The target was a cupin type-2 domain protein from Bacteroidota, possibly one domain of a longer chain. The site lay across several loops and neighbouring strands, and the binder was a 121-residue nanobody.

Target sequence: MENKPLDNVFDAPGWDKIKEYYETLIEKPGFRIEKIMSSGHTSPAEGWYDQNENETVILLKGHAVIEFEKDRRVEMKTGDVLTIYAHELHKVVFTSVDPECVWVAVFWN

Starting nanobody: QVQLVESGGGSVQAGGSLRLSCAASGYTISTYLVAWFRQAPGKGDERVAVITPRGVDTNYADSVKGRFTISQDNAKNTVYLQMNSLKPEDTALYYCASYIELKRGEGEVNWGQGTQVTVSS

Predicted starting complex, target first:
Amino acid sequence: MENKPLDNVFDAPGWDKIKEYYETLIEKPGFRIEKIMSSGHTSPAEGWYDQNENETVILLKGHAVIEFEKDRRVEMKTGDVLTIYAHELHKVVFTSVDPECVWVAVFWN
Amino acid sequence: QVQLVESGGGSVQAGGSLRLSCAASGYTISTYLVAWFRQAPGKGDERVAVITPRGVDTNYADSVKGRFTISQDNAKNTVYLQMNSLKPEDTALYYCASYIELKRGEGEVNWGQGTQVTVSS
């Protein structure tokens, strides 16, 4: 008997919700897919994310605000997709608590 | 030296009220995400309330909505949990934690030691 295991992006058993939840769904040379869950978590007030990969992020639940340089803010609602290119400075300034945010991020080159 | 210390626990009759305090020293708690958790005997931990940095947003577990209120007093570097209409099921060790992200996926957590709340029928 061979069962194909299923995961659900909305499940996070054992998540204590003090830190963001991170799970790598697949990782290969040149790309990876991560599931992320946030509930009020934000980036540090100082500093920016600056990453070598392009990132396409899909917000599956909740709402959030991402800030880019020069006070440019992007509000994301459930279903929104945003691509952040390599070295594009950004940070997360808001994530909803109820409902929590569920993200799928694809990092690619 | 960073510390997070709870106080205000005790025994109360069902229907009563208590206010818990979570006092921070060595850092500015208002820039952190702060949550109250409880652990009842034989059960797992439950996040009952959360307040986001600078008090922008608050949220509660369904089991306590309408009865518990989280708040902060920045002058006292303290986060409170006001617990009203207490039930025997609220009996637990209550503790607070603070969290701040240092880099993507990693952060600093400070935990308190806990304060016991006992609710009698």
């Amino acid at each position: 008997m061979e069962n194909k295991p299923l995961d659900n992006v909305f499940d996070a058993p054992g998540w204590d919700k003090i830190k963001e939840y991170y799970e790598t769904l697949i990782e290969k040379p040149g790309f990876r897919i991560e599931k992320i869950m946030s509930s009020g978590h934000t980036s540090p007030a100082e500093g920016w994310y600056d990453q070598n990969e392009n990132e396409t992020v899909i917000l599956l639940k909740g709402h959030a605000v991402i800030e880019f340089e020069k006070d440019r803010r992007v509000e994301m609602k459930t279903g929104d997709v945003l691509t952040i290119y390599a070295h594009e400075l950004h940070k997360v300034v808001f994530t909803s608590v109820d409902p929590e945010c569920v993200w799928v991020a694809v990092f690619w080159n | 030296q960073v510390q997070l210390v709870e106080s205000g626990g005790g025994s109360v009759q069902a229907g009563g009220s208590l206010r818990l305090s979570c006092a921070a020293s060595g850092y500015t708690i208002s820039t952190y995400l702060v949550a109250w958790f409880r652990q009842a005997p034989g059960k797992g931990d439950e996040r009952v309330a959360v307040i986001t940095p600078r008090g922008v947003d608050t949220n509660y577990a369904d089991s306590v909505k309408g009865r518990f209120t989280i708040s902060q007093d920045n002058a006292k570097n303290t986060v409170y949990l006001q617990m009203n209409s207490l039930k025997p099921e609220d009996t637990a060790l209550y503790y607070c934690a603070s969290y701040i992200e240092l880099k993507r996926g990693e952060g600093e957590v400070n935990w308190g030691q806990g304060t016991q709340v006992t609710v009698s029928s």

All structures and binding effects came from a prediction model, and none was measured. Numbering ran sequentially along each chain, not by an antibody scheme.

At the start, the nanobody's framework and CDR3 met the target loop around Ile18, CDR1 and CDR2 lay against target Gly40, and CDR2 also reached target Val97 and Asp98. Further along CDR3, binder Arg104 sat among target Tyr22, Tyr49 and Phe107. Every swap was made in the binder and compared with the baseline, the best design up to that point.

Following Ser98Ala in CDR3, the complex showed essentially unchanged predicted binding. The serine had only grazed target Ile18 and the alanine made no lasting contact, so the hydroxyl seemed to matter little. Binder Arg104 traded its salt bridge with target Glu34 for a hydrogen bond to target Gln51. The swap was not kept.

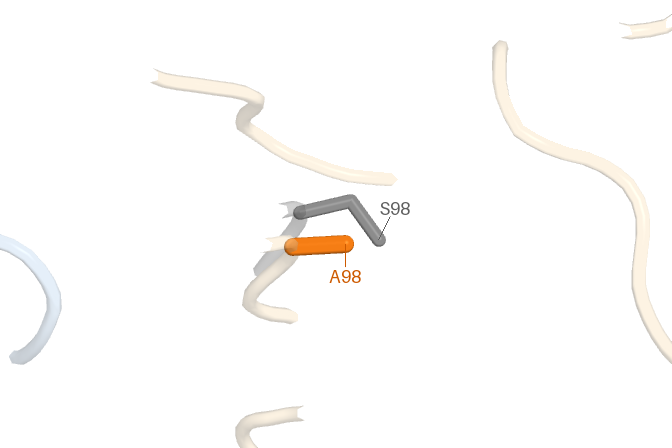
Ser98Ala, with no target residue near enough to draw; close-ups show the old side chain in gray, the new one in orange and target residues in blue. Throughout, dashed lines are the polar contacts of just the one model drawn; the text counts only contacts that most of the models share.

Ala97Tyr, also in CDR3, was predicted to stabilize the complex. Alanine had rested against target Ile18; tyrosine kept that contact and added a hydrogen bond to the Ile18 backbone, plausibly because its long ring carried a hydroxyl within reach. Binder Glu101 gained a main-chain hydrogen bond with target Thr42, while binder Arg47 lost its bond to the target Lys17 backbone and Arg104 its salt bridge. This became the baseline.

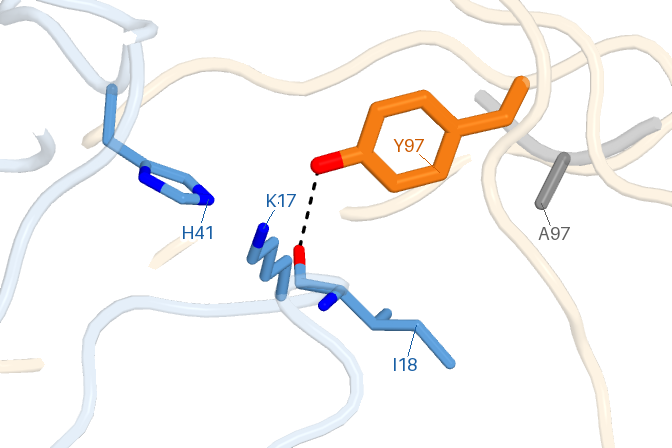
Ala97Tyr beside target Lys17, Ile18 and His41.

Next came Tyr99Glu in CDR3, which badly hurt predicted binding. The tyrosine had lain against target Lys19 and His41, and without it the model could not place the nanobody reliably. A carboxylate might have seemed a good partner for lysine, but the ring's broad surface probably mattered more. Tyr99 stayed.

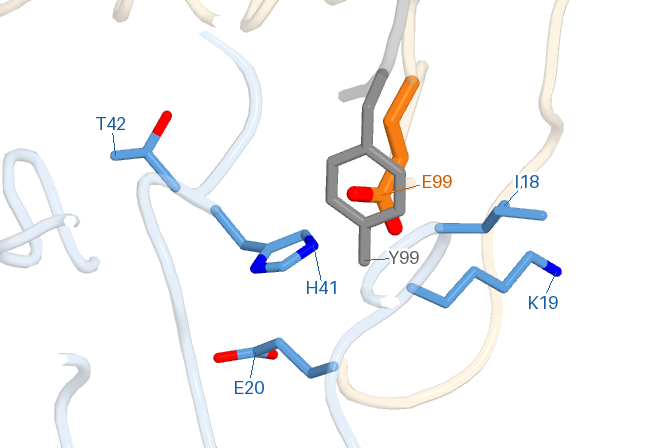
Tyr99Glu among target Ile18, Lys19, Glu20, His41 and Thr42.

Under Tyr99Arg/Glu101Arg/Gly105Ile, interaction with the target was predicted to be strongly disfavoured. These CDR3 swaps removed the Tyr99 ring, replaced a glutamate that hydrogen-bonded to target Tyr22 and Thr42, and added bulk at a glycine whose backbone also bonded to Tyr22. No dependable pose emerged, and this variant alone could not apportion the blame. It was dropped.

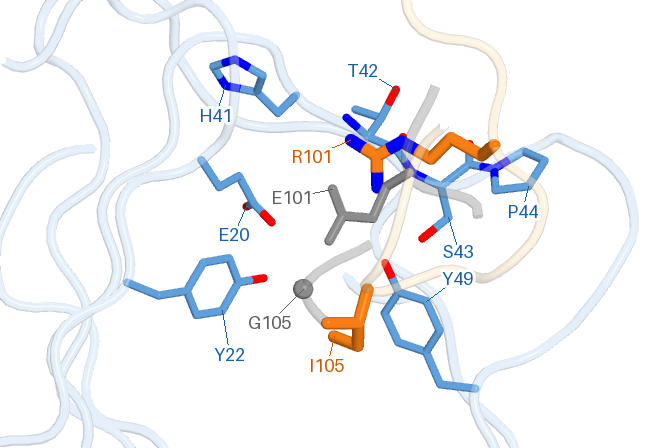
Glu101Arg and Gly105Ile laid onto the baseline pose, near target Glu20, Tyr22, Thr42 and Tyr49.

The Val50Lys/Tyr97Ile/Gly107Asp variant was expected to bind far worse, and was discarded. Val50 in CDR2 had packed against target Val97, binder Tyr97 had held target Ile18, and Gly107 in CDR3 had brushed target Lys19. A charge at a hydrophobic contact or the missing hydroxyl could each have been costly, but the docking was too uncertain to say.

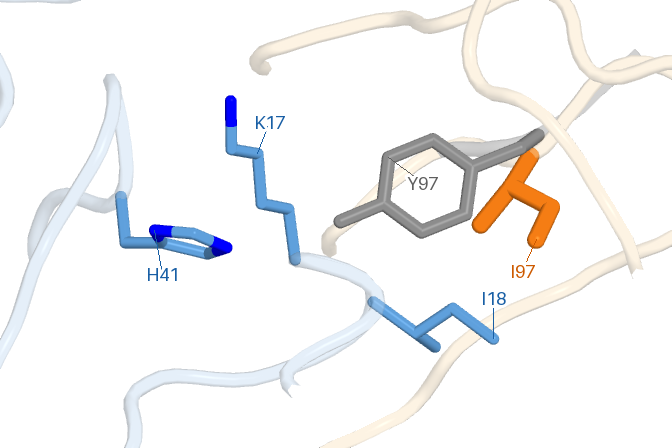
Tyr97Ile laid onto the baseline pose, with target Lys17, Ile18 and His41.

Tyr97Phe was compared with the baseline, and its predicted binding was judged worse. Phenylalanine still packed on target Ile18 but could not hydrogen-bond to its backbone. Since the two side chains differ only by the hydroxyl, this was good evidence that the polar tip contributed to tyrosine's advantage. Tyr97 was retained.

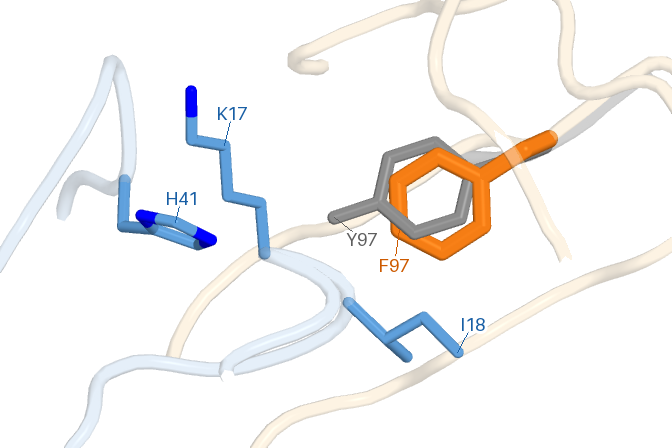
Tyr97Phe next to target Lys17, Ile18 and His41.

Following Tyr99Arg on its own, the complex showed severely impaired predicted binding and no trustworthy pose. This swap could therefore have been enough to sink the earlier triple that contained it. With both charges failing here, the likelier need was a flat, neutral ring against target Lys19 and His41. The baseline stood.

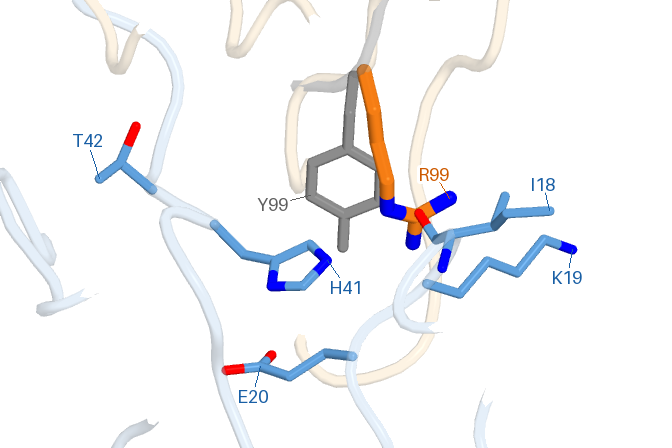
Tyr99Arg with target Ile18, Lys19, Glu20, His41 and Thr42.

Leu33Arg in CDR1 was computed to destabilize the complex greatly, and was rejected. Leucine had fitted against target Gly40 and His41, where glycine's lack of a side chain allows a close approach to the backbone. Arginine gave no reliable arrangement, perhaps because it was too long and too polar for that space.

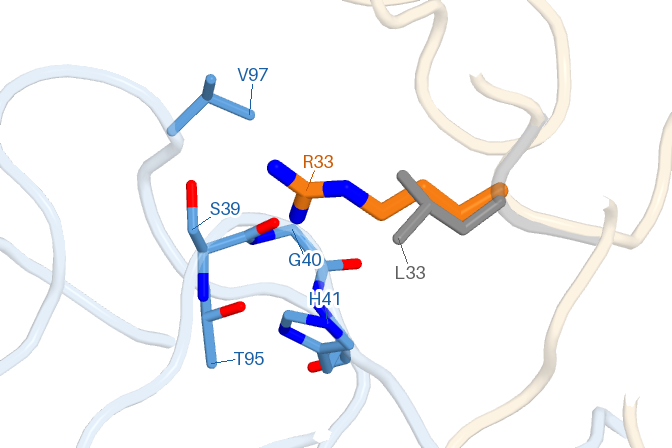
Leu33Arg laid onto the baseline pose, near target Ser39, Gly40, His41, Thr95 and Val97.

Next came Glu101Pro in CDR3, which helped predicted binding. The glutamate had hydrogen-bonded to target Tyr22 and Thr42, but sat near the like charge of target Glu20. Proline gave up those bonds and packed along target Thr42, Ser43 and Pro44. Relief of repulsion, a close fit and a stiffer loop may all have contributed. Binder Arg104 regained its salt bridge to target Glu34, although binder Ile100 lost contact with Pro44. This became the baseline.

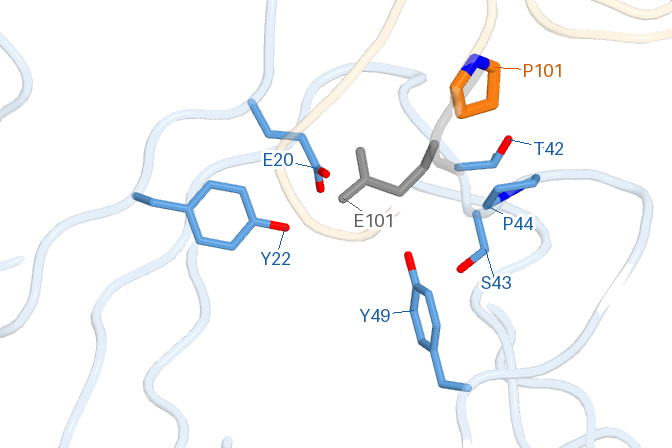
Glu101Pro with target Glu20, Tyr22, Thr42, Ser43, Pro44 and Tyr49.

Under Pro53Lys in CDR2, the modelled interaction was strongly disfavoured. Proline had only skimmed target Gly40, and lysine just reached target Thr42 and Val93. Binder Asp57 gained contact with target Val97, but binder Val56 came off target Phe94 and binder Lys65 lost a salt bridge to target Asp98. The cost may have come from a shift in CDR2. The variant was set aside.

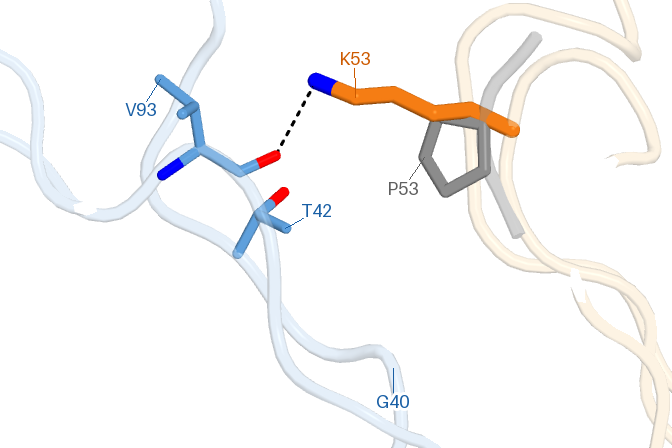
Pro53Lys near target Gly40, Thr42 and Val93.

The Pro53Lys/Asp57Gln/Leu102Lys variant was predicted to bind better, and became the baseline. In CDR2, Asp57 had packed on target Phe94; the longer, neutral glutamine covered target Phe94, Ser96 and Val97 and hydrogen-bonded to the backbones of target Thr95 and Val97. Lys53 made no lasting contact, Lys102 in CDR3 stayed at the fringe near target Pro44 and Tyr49, and binder Val56 again left Phe94. The contacts pointed toward Gln57, but it was never tested alone. Lys53, harmful by itself, was evidently tolerable in this company.

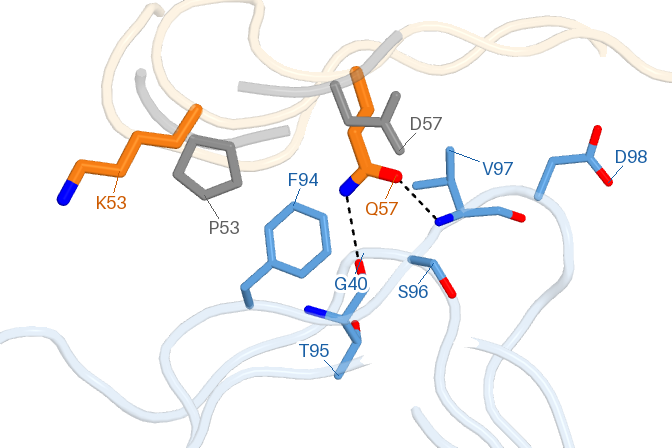
Asp57Gln and Pro53Lys with target Gly40, Phe94, Thr95, Ser96, Val97 and Asp98.

Val50Leu/Thr58Tyr/Val109Leu was judged far worse in predicted binding, and was not kept. Binder Val50, and more faintly Thr58 in CDR2, had touched target Val97, while Val109 in CDR3 had packed on target Ile18 and Lys19. All three swaps added bulk, so crowding was plausible, but no credible pose remained to show where.

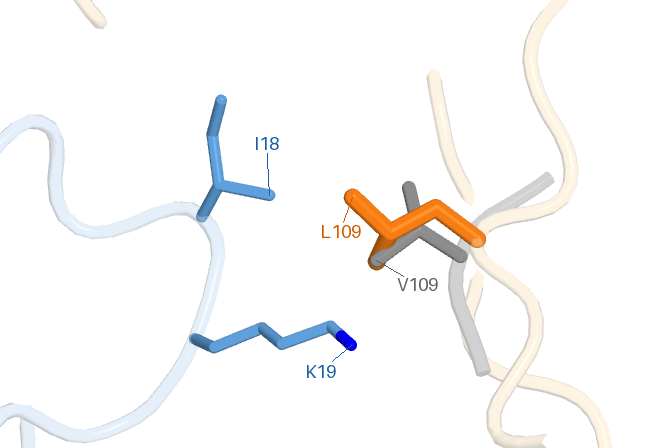
Val109Leu laid onto the baseline pose, beside target Ile18 and Lys19.

Following Lys102Glu, the complex showed sharply impaired predicted binding and could not be modelled with confidence. The lysine had made only glancing contact with target Pro44 and Tyr49, which did not explain so large a loss. An added negative charge may have suited this acidic target poorly. Lys102 stayed.

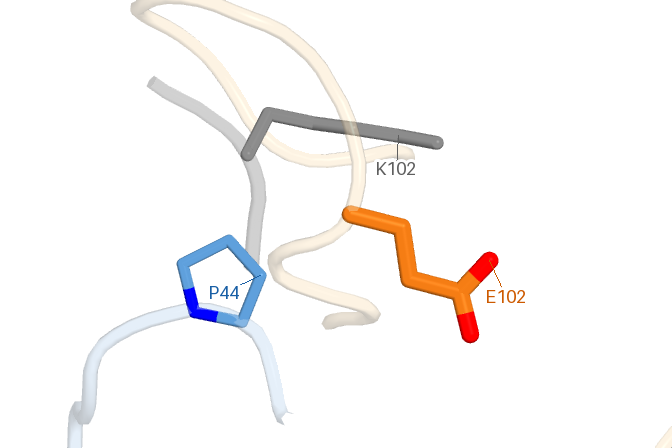
Lys102Glu laid onto the baseline pose, near target Pro44.

Gln57Arg/Arg104His/Gly105Asn was predicted to destabilize the complex severely, and was dropped. It replaced the glutamine bonded to the target backbone, the glycine bonded to target Tyr22, and the arginine that lay against target Tyr22, Tyr49 and Phe107 while pairing with Glu34. Histidine is shorter and usually neutral, so it was an unlikely substitute, but with the pose unresolved no single swap could be blamed.

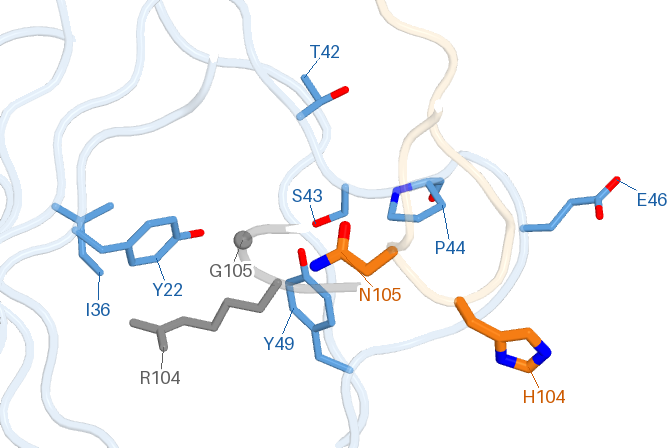
Arg104His and Gly105Asn laid onto the baseline pose, with target residues including Tyr22, Ile36, Pro44 and Tyr49.

Next came Pro101Ser, which hurt predicted binding. Serine made a main-chain hydrogen bond with target Thr42 and another bond to target Tyr49, but lost proline's packing along Thr42 to Pro44. Binder Gly107 also lost its backbone bond to target Lys19. Since serine was uncharged too, proline's advantage seemed to involve shape or rigidity as well as removal of the acid. Pro101 was retained.

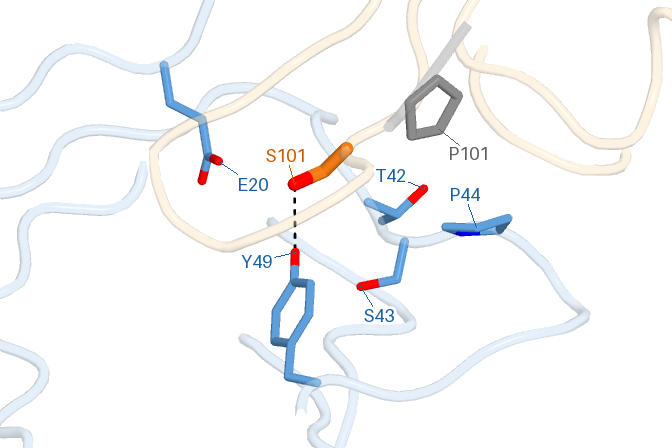
Pro101Ser with target Glu20, Thr42, Ser43, Pro44 and Tyr49.

Under Asn59Tyr in CDR2, predicted interaction was heavily disfavoured. The compact asparagine had sat against target Val97 and Asp98, and tyrosine yielded no convincing complex, possibly because there was no room for a ring. The swap was rejected.

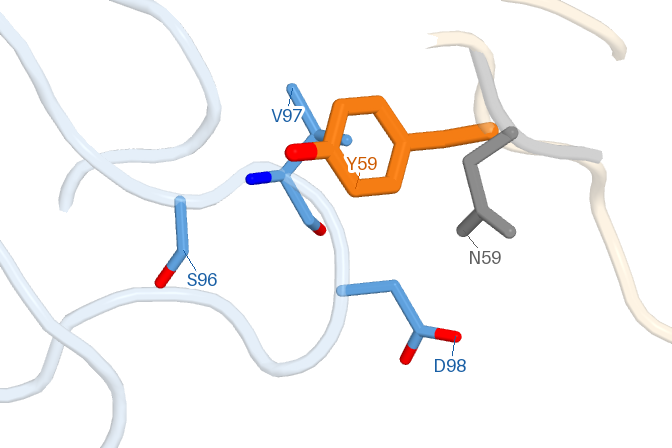
Asn59Tyr laid onto the baseline pose, beside target Ser96, Val97 and Asp98.

The Leu33Arg variant, now made on the current baseline, was again expected to bind far worse. Leucine had still been packed on target Gly40 and His41, and arginine again left the placement uncertain. The same result in two backgrounds suggested a local preference for a moderate-sized nonpolar residue. Leu33 stayed.

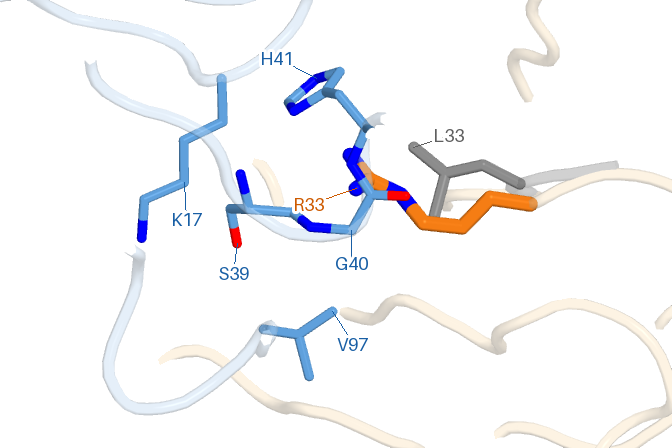
Leu33Arg laid onto the baseline pose, with target Lys17, Ser39, Gly40, His41 and Val97.

Thr58Glu/Tyr97Phe/Arg104Gln was judged far worse in predicted binding, with no reliable pose, and was discarded. It put an acid near target Val97, removed the hydroxyl that bonded to target Ile18, and took away the charge that paired with target Glu34. Tyr97Phe alone had cost less on an earlier baseline, so the other swaps probably added to the damage.

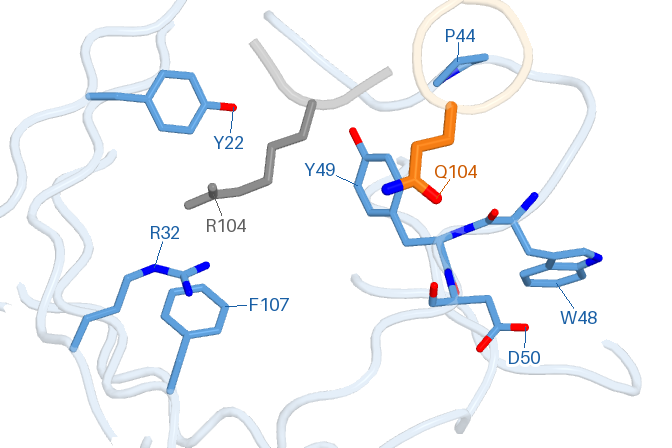
Arg104Gln laid onto the baseline pose, with target residues including Tyr22, Arg32, Tyr49 and Phe107.

Following Lys102Trp, the complex showed greatly impaired predicted binding, and the swap was not kept. Lysine had brushed target Pro44 and Tyr49; tryptophan brushed only Pro44, and binder Gly107 lost its backbone bond to target Lys19. These small changes hardly accounted for the drop. As leucine and lysine had both been accommodated here, whereas glutamate and tryptophan were not, an indirect effect on CDR3 was possible.

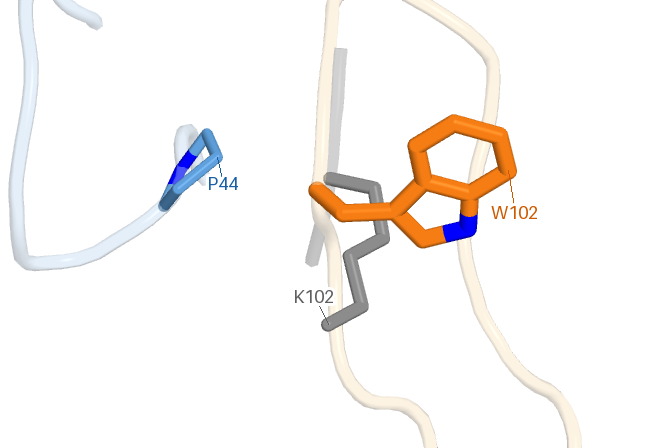
Lys102Trp near target Pro44.

The best design overall carried Pro53Lys/Asp57Gln/Ala97Tyr/Glu101Pro/Leu102Lys. It was predicted to bind far better than the starting nanobody, with a confidently modelled interface.

Final nanobody: QVQLVESGGGSVQAGGSLRLSCAASGYTISTYLVAWFRQAPGKGDERVAVITKRGVQTNYADSVKGRFTISQDNAKNTVYLQMNSLKPEDTALYYCYSYIPKKRGEGEVNWGQGTQVTVSS

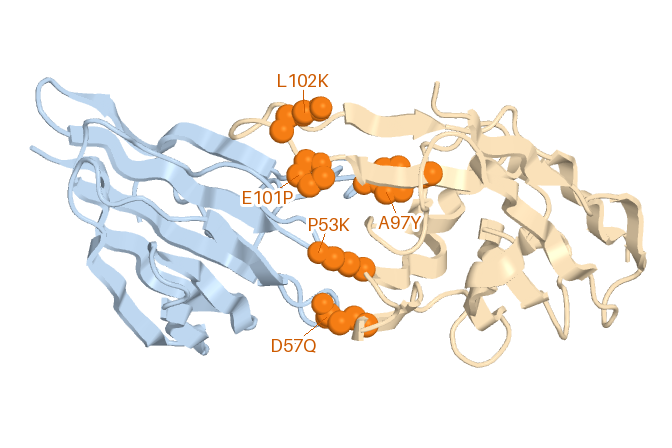
The whole final complex, with the target in pale blue, the binder in pale orange and side chains that differ from the start as orange spheres.

Taken together, the predictions favoured close packing on the target's loops, combined with hydrogen bonds to their backbone. Target Ile18 was enclosed by binder Phe37, Val109, Trp111 and Tyr97, where both ring and hydroxyl were preferred. Binder position 99 favoured tyrosine against target Lys19 and His41, position 33 leucine against Gly40 and His41, and position 101 proline along Thr42 to Pro44.

At the target's Phe94 to Asp98 stretch, the preferred design offered a neutral amide at binder position 57, flanked by compact Val50 and Asn59. Binder Arg104 supplied a long cationic side chain for the target's aromatic cluster and Glu34, binder Gly105 and Gly107 supplied backbone hydrogen bonds, and framework Arg47 bonded to target Ser39. These roles, apart from Asn59, rested on contacts or combined swaps, and were less certain.

The predictions argued against either charge at binder position 99, arginine at 33, a bulky ring at 59, glutamate or serine in place of Pro101, and glutamate or tryptophan at 102. They also advised caution at positions such as 53 and 102, where slight contact with the target did not make a residue safe to change.